The target is a bacterial protein tyrosine phosphatase.

Target sequence: MYREQLLFVCSRNQWRSPTAAALFDNSERYIAKSAGTSDSARIKITPGLINWADRIFVMEKRHTAILQRNYPDLIEGKSVIVLHISDDYQYQDPELIEILESRLAEYLE

Starting nanobody, numbered sequentially along the chain: QVQLVESGGGLVQAEGSLRLSCLVSGDRFSLASVGWYRQAPGKQREFVARITLFGGAIYADSVRGRFTISKDNSKKTLYLQMGSLQPEDTAVYYCRLSHMQEYWGQGTQVTVSS

Structure prediction before any mutation:
Amino acid sequence: MYREQLLFVCSRNQWRSPTAAALFDNSERYIAKSAGTSDSARIKITPGLINWADRIFVMEKRHTAILQRNYPDLIEGKSVIVLHISDDYQYQDPELIEILESRLAEYLE
Amino acid sequence: QVQLVESGGGLVQAEGSLRLSCLVSGDRFSLASVGWYRQAPGKQREFVARITLFGGAIYADSVRGRFTISKDNSKKTLYLQMGSLQPEDTAVYYCRLSHMQEYWGQGTQVTVSS
Repeated sequence: MYREQLLFVCSRNQWRSPTAAALFDNSERYIAKSAGTSDSARIKITPGLINWADRIFVMEKRHTAILQRNYPDLIEGKSVIVLHISDDYQYQDPELIEILESRLAEYLE
Repeated sequence: QVQLVESGGGLVQAEGSLRLSCLVSGDRFSLASVGWYRQAPGKQREFVARITLFGGAIYADSVRGRFTISKDNSKKTLYLQMGSLQPEDTAVYYCRLSHMQEYWGQGTQVTVSS
């Protein structure tokens, strides 16, 4: 059974993007992974992850710009959505979870 | 109107187990983010566990590995299986449902004696 593959991207992959991916643990419809754009990220973005993703969600517009600069051919054909979530939250902060659920509900079931 | 009714609380000895239930009236249960919070006397209410809109189970660090959240959409019931209970887990436990607005139960007391 196919599940849609979602990639969540922030800078360091410490707080926002791993929290977003955790929302989908045990999901029947989605598989989620996360990565960061920074060289110091816990899991750094790769061409393989970009190719794996059906949709990419980034936390801020600047993340889209970095992906477009570093992987222009891979990103040109991808759906990249900006969630506009600032770097004000720690991992699995309940407030962050509420914001993520609210914004992702516009795009997902 | 949505109503949430918790049950299953009580007095238990340290290292014991309890299972809390939250029965939700109305049609919104399967569409909602649902979870448990708790409040000890003199403290702020704190997050315990949540099942997200997308099926993920998320736990506070203090309970991860000891508590298990689950739900049964057909029975409109949210559960919290609490194991390895310690006196610090003593609190009123509240069920929370979030769909467009938030709803709370009246709470169920859990008391863990040493």

All structures and binding effects here are computed predictions, not laboratory measurements.

## Trial 1

Q: What does T52G do in the binder's CDR2?

A: Predicted binding is greatly reduced. T52 packs against target L23 and hydrogen bonds to its backbone. Glycine has no side chain for either job, which may explain why this variant finds no reliable pose.

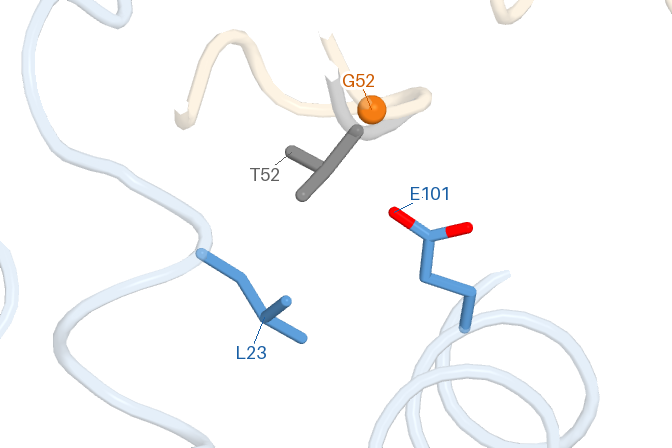
T52G near target L23 and E101, with the old side chain gray, the new residue orange and target residues blue. The close-ups each come from a single predicted structure, whose polar contacts are dashed; a bond that most other predictions lack is treated as absent in the text.

## Trial 2

Q: How does S33T fare in CDR1?

A: It is a far poorer predicted binder. S33 hydrogen bonds to target E101. Threonine keeps a hydroxyl, but its extra methyl may crowd the site; the modelled complex is too uncertain to tell.

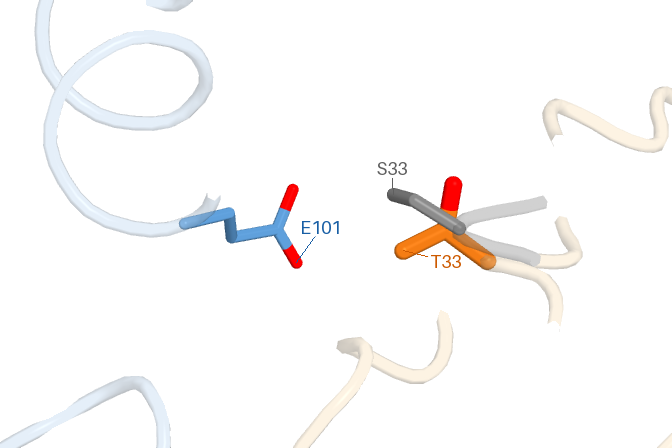
S33T beside target E101.

## Trial 3

Q: What happens with F54D in CDR2?

A: Predicted binding is sharply reduced, with no convincing pose. F54 lies against target L23, F24, E101, L104 and L108. Aspartate probably suits this largely hydrophobic patch badly, bringing negative charge near E101.

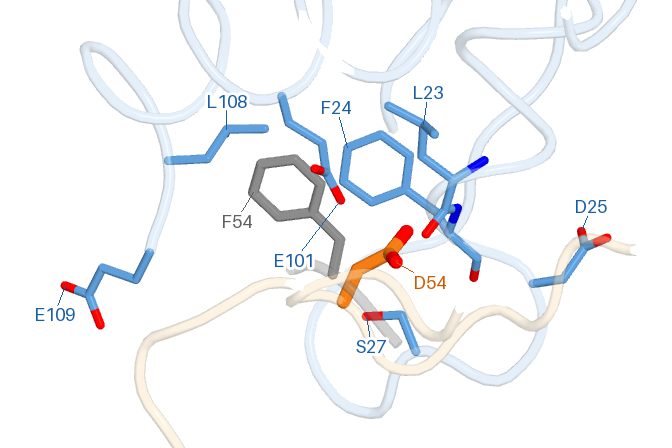
F54D, overlaid on the earlier pose, with target L23, F24, E101 and L108.

## Trial 4

Q: And G56Y, further along CDR2?

A: The variant is a much poorer predicted binder and cannot be placed reliably. G56 makes backbone-to-backbone hydrogen bonds with target L23 and D25, an approach that may leave no room for a ring.

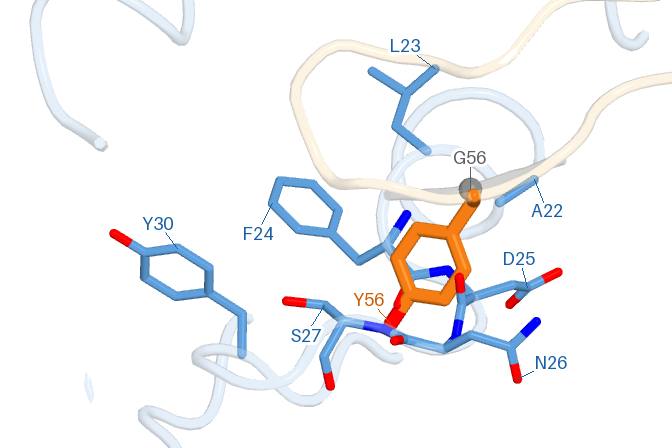
G56Y, overlaid on the earlier pose, near target L23 and D25.

## Trial 5

Q: What does L53I change in CDR2?

A: Predicted binding is essentially unchanged. Like leucine, isoleucine packs against target E101 and hydrogen bonds to it through the binder's backbone, although binder F54 loses its E101 contact. The starting design stays.

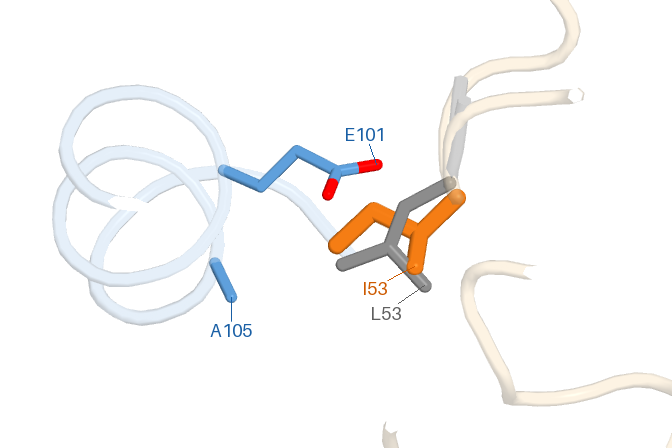
L53I with target E101 and A105.

## Trial 6

Q: How does G56N compare?

A: Predicted binding is heavily reduced, and the pose is uncertain. Asparagine is smaller than tyrosine, yet it too may disturb the close backbone pairing with target L23 and D25, perhaps because the loop needs glycine's flexibility.

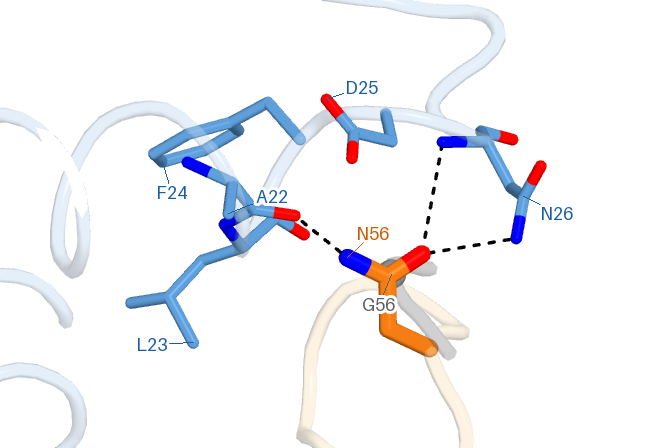
G56N near target L23 and D25.

## Trial 7

Q: What about T52Q?

A: This is a far poorer predicted binder, without a trustworthy pose. Glutamine can hydrogen bond, but it may be too long for the space threonine fills against target L23.

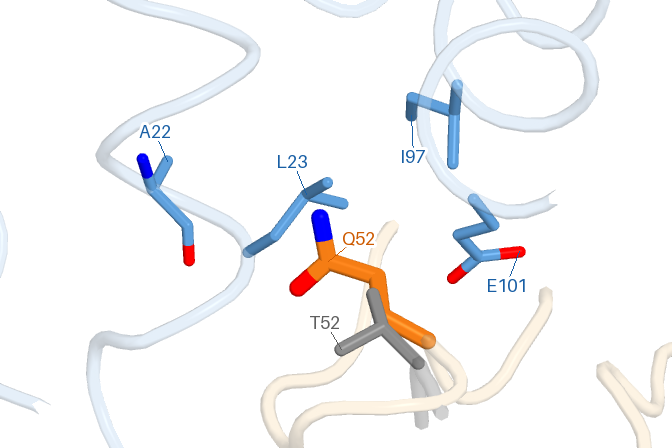
T52Q among target A22, L23, I97 and E101.

## Trial 8

Q: What do G55E and A57L do together in CDR2?

A: Predicted binding is improved, and both swaps are kept. Before and after, these positions only graze the target loop around D25, with E55 extending toward S27 and E28. Binder R50 gains a salt bridge to target E101, while binder G56 loses its bond to D25. The bridge may help, but neither swap can be credited alone.

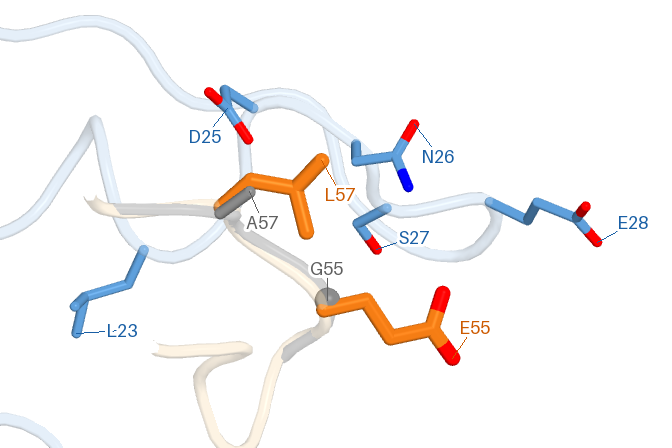
G55E and A57L beside target L23 and D25 to E28.

## Trial 9

Q: How does I58F affect the best design so far?

A: It gives a better predicted binder and is carried forward. Isoleucine packs against target Q92 and I97; phenylalanine also reaches A22 and L23, plausibly covering more hydrophobic surface.

Other binder residues adjust. R50 trades its bridge to target E101 for a hydrogen bond to the P94 backbone. T52 loses its bond to target L23 but packs against E101, and E55's backbone bonds to target N26.

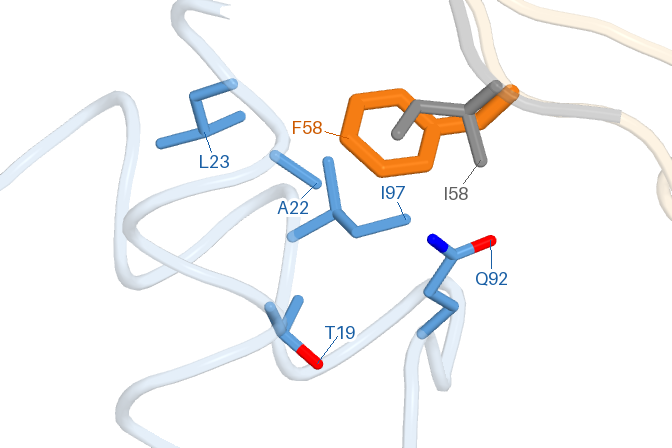
I58F with target A22, L23, Q92 and I97.

## Trial 10

Q: What comes of combining S33R, L53V, F54N and, in CDR3, S98N?

A: Predicted binding is greatly reduced, and no dependable pose emerges. Beforehand, binder S33 and the L53 backbone bond to target E101, while S98 only brushes target E98. Losing the F54 ring from its hydrophobic patch is a plausible cause, as with F54D, but the swaps are not separated.

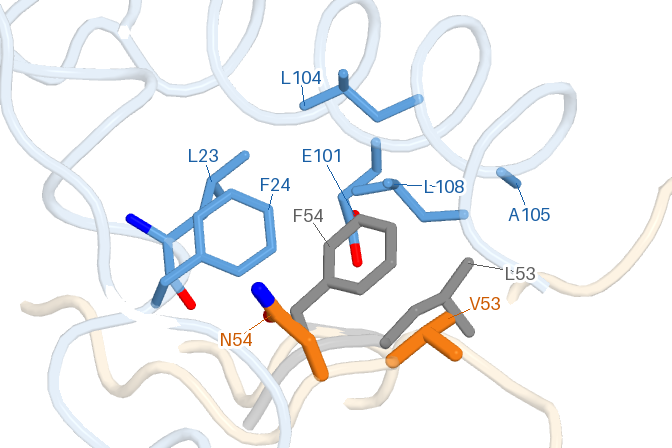
F54N and L53V, overlaid on the earlier pose, near target L23, F24, E101, L104 and L108.

## Trial 11

Q: What is the effect of F58Y?

A: The design becomes a much poorer predicted binder, with an unresolved pose. Tyrosine adds only a hydroxyl, but that polar group may be hard to accommodate where F58 meets target A22, L23, Q92 and I97.

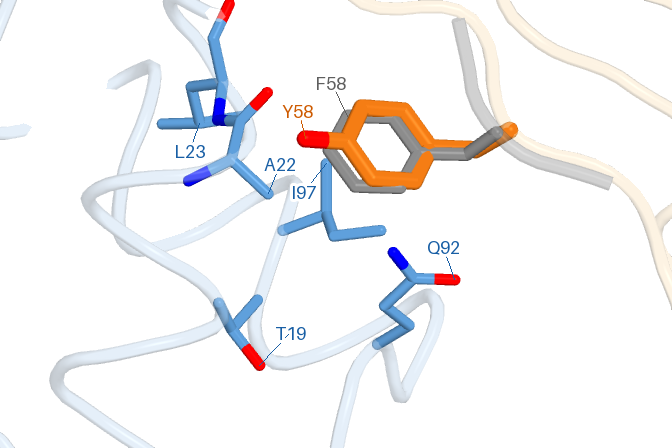
F58Y among target A22, L23, Q92 and I97.

## Trial 12

Q: Where does L57M lead?

A: Predicted binding is about the same. Both side chains merely skim target N26, so there is probably little to gain or lose. L57 stays.

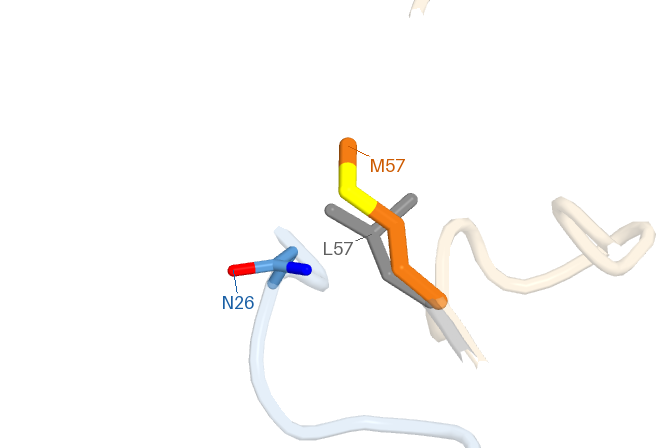
L57M beside target N26.

## Trial 13

Q: How about F54W?

A: Predicted binding is improved, and tryptophan is kept. It retains phenylalanine's contacts with target L23, F24, L104 and L108, adds Y30, E101 and A105, and hydrogen bonds to the E109 backbone. The larger ring seems to fill the patch more fully, and it offers an NH donor that phenylalanine lacks.

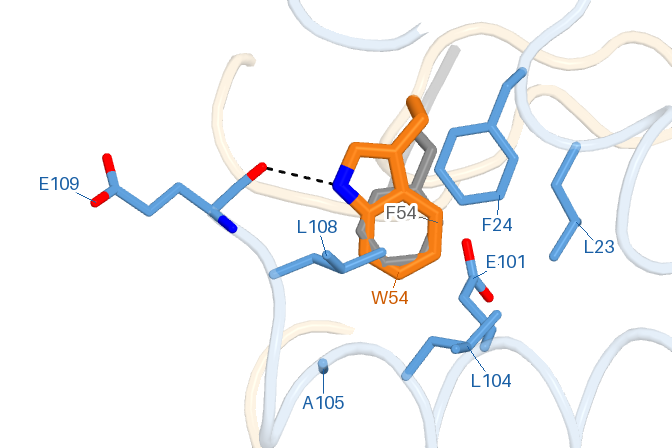
F54W with target L23, F24, L104, A105, L108 and E109.

## Trial 14

Q: What happens when S33G, T52G, L53I and the CDR3 swap H99Y come together?

A: The result is a better predicted binder, and all of these swaps are kept. G33 gives up serine's bond to target E101, and G52 only grazes E101, where threonine packed against it and L23. I53 keeps its backbone bond to E101 and adds packing there. Position 99 has no lasting contact either way.

Binder R50 leaves target I97, packs against E98 and regains its bridge to E101, perhaps using room the glycines free up. No single swap earns the credit, but T52G, so costly in trial 1, is tolerated in this changed setting.

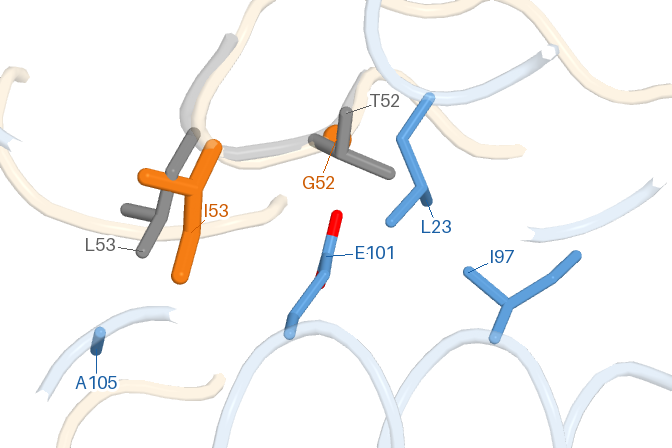
L53I and T52G near target L23, I97, E101 and A105.

## Trial 15

Q: What follows from E55G, G56A, F58L and Y99R together?

A: Predicted binding is reduced. G55 keeps the backbone bond to target N26 but loses glutamate's packing there. A56 rests against target L23 in place of glycine's backbone bond. L58 loses target A22 and L23 while picking up P94, and R99, unlike tyrosine, lightly touches target S102, A105 and L108. Binder R50 stops packing against target E98. Any of these losses could contribute.

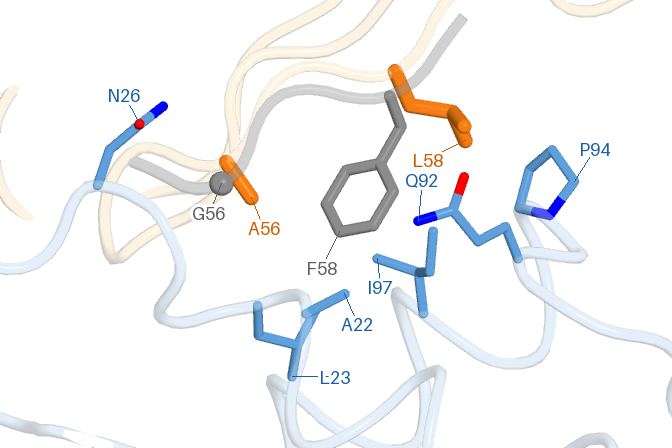
F58L and G56A near target A22, L23, Q92, P94 and I97.

## Trial 16

Q: What does F58L do alone?

A: It makes a far poorer predicted binder. Leucine contacts target Q92, P94 and I97 but misses A22 and L23, and binder R50 again loses its packing against target E98. The ring's reach appears important. The contacts do not explain why trial 15's loss is milder.

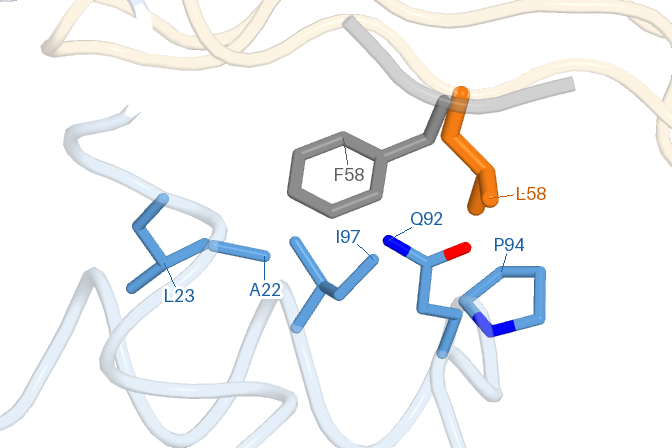
F58L with target A22, L23, Q92, P94 and I97.

## Trial 17

Q: How does F58Y fare now that its neighbours have changed?

A: Predicted binding is again greatly reduced. Of phenylalanine's partners, tyrosine keeps only target I97. Binder W54 loses target Y30 and A105, and binder E55 its bond to target N26. New contacts from binder Y37 and R96 to target E98, and from binder Y99 to target A105, do not compensate. The hydroxyl may push the interface out of position.

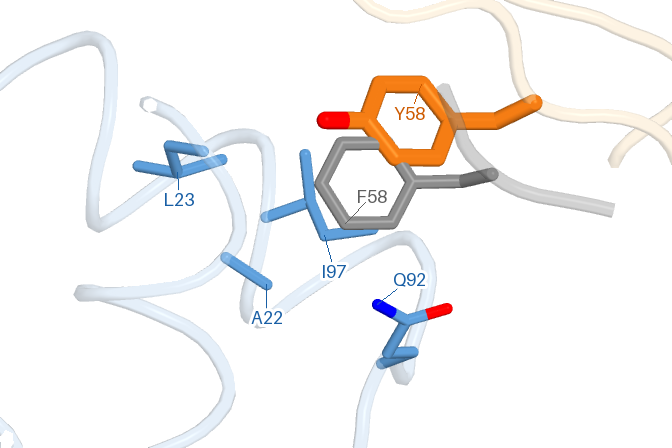
F58Y near target A22, L23, Q92 and I97.

## What the target wants

The best design overall comes from trial 14 and carries S33G, T52G, L53I, F54W, G55E, A57L, I58F and H99Y. Its interface is confidently modelled, and it is a far better predicted binder than the start.

Final sequence: QVQLVESGGGLVQAEGSLRLSCLVSGDRFSLAGVGWYRQAPGKQREFVARIGIWEGLFYADSVRGRFTISKDNSKKTLYLQMGSLQPEDTAVYYCRLSYMQEYWGQGTQVTVSS

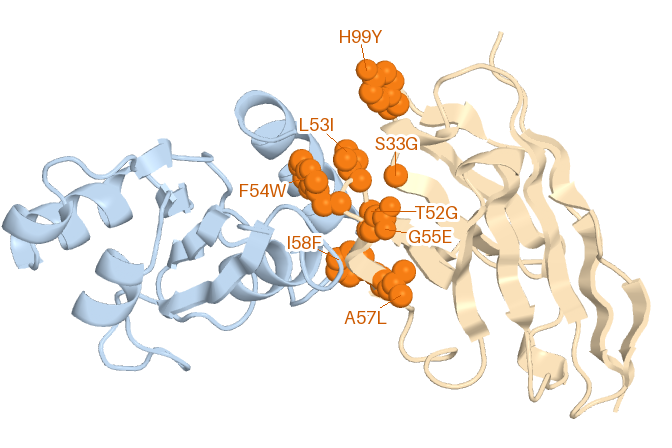
The final complex, with the target pale blue, the binder pale orange and side chains that differ from the start as orange spheres.

The predictions favor an interface carried mainly by CDR2, with tryptophan at 54 against target F24, Y30, L104, A105 and L108, and phenylalanine at 58 spanning target A22, L23, Q92 and I97. Glycine at 56 allows close backbone pairing with target L23, while the binder's backbone at 53 and 55 bonds to target E101 and N26. Leucine or isoleucine serves at 53, and leucine or methionine at 57.

Binder R50 supplies positive charge to target E98 and E101, R96 also bridges to E98, and framework F47 rests on target P94, though none of these is tested by a swap.

The predictions argue against small polar residues at 54, tyrosine or leucine at 58, side chains at 56, and added bulk at 33 or 52. Glycines at 33 and 52 are favored only as part of the combination that introduces them.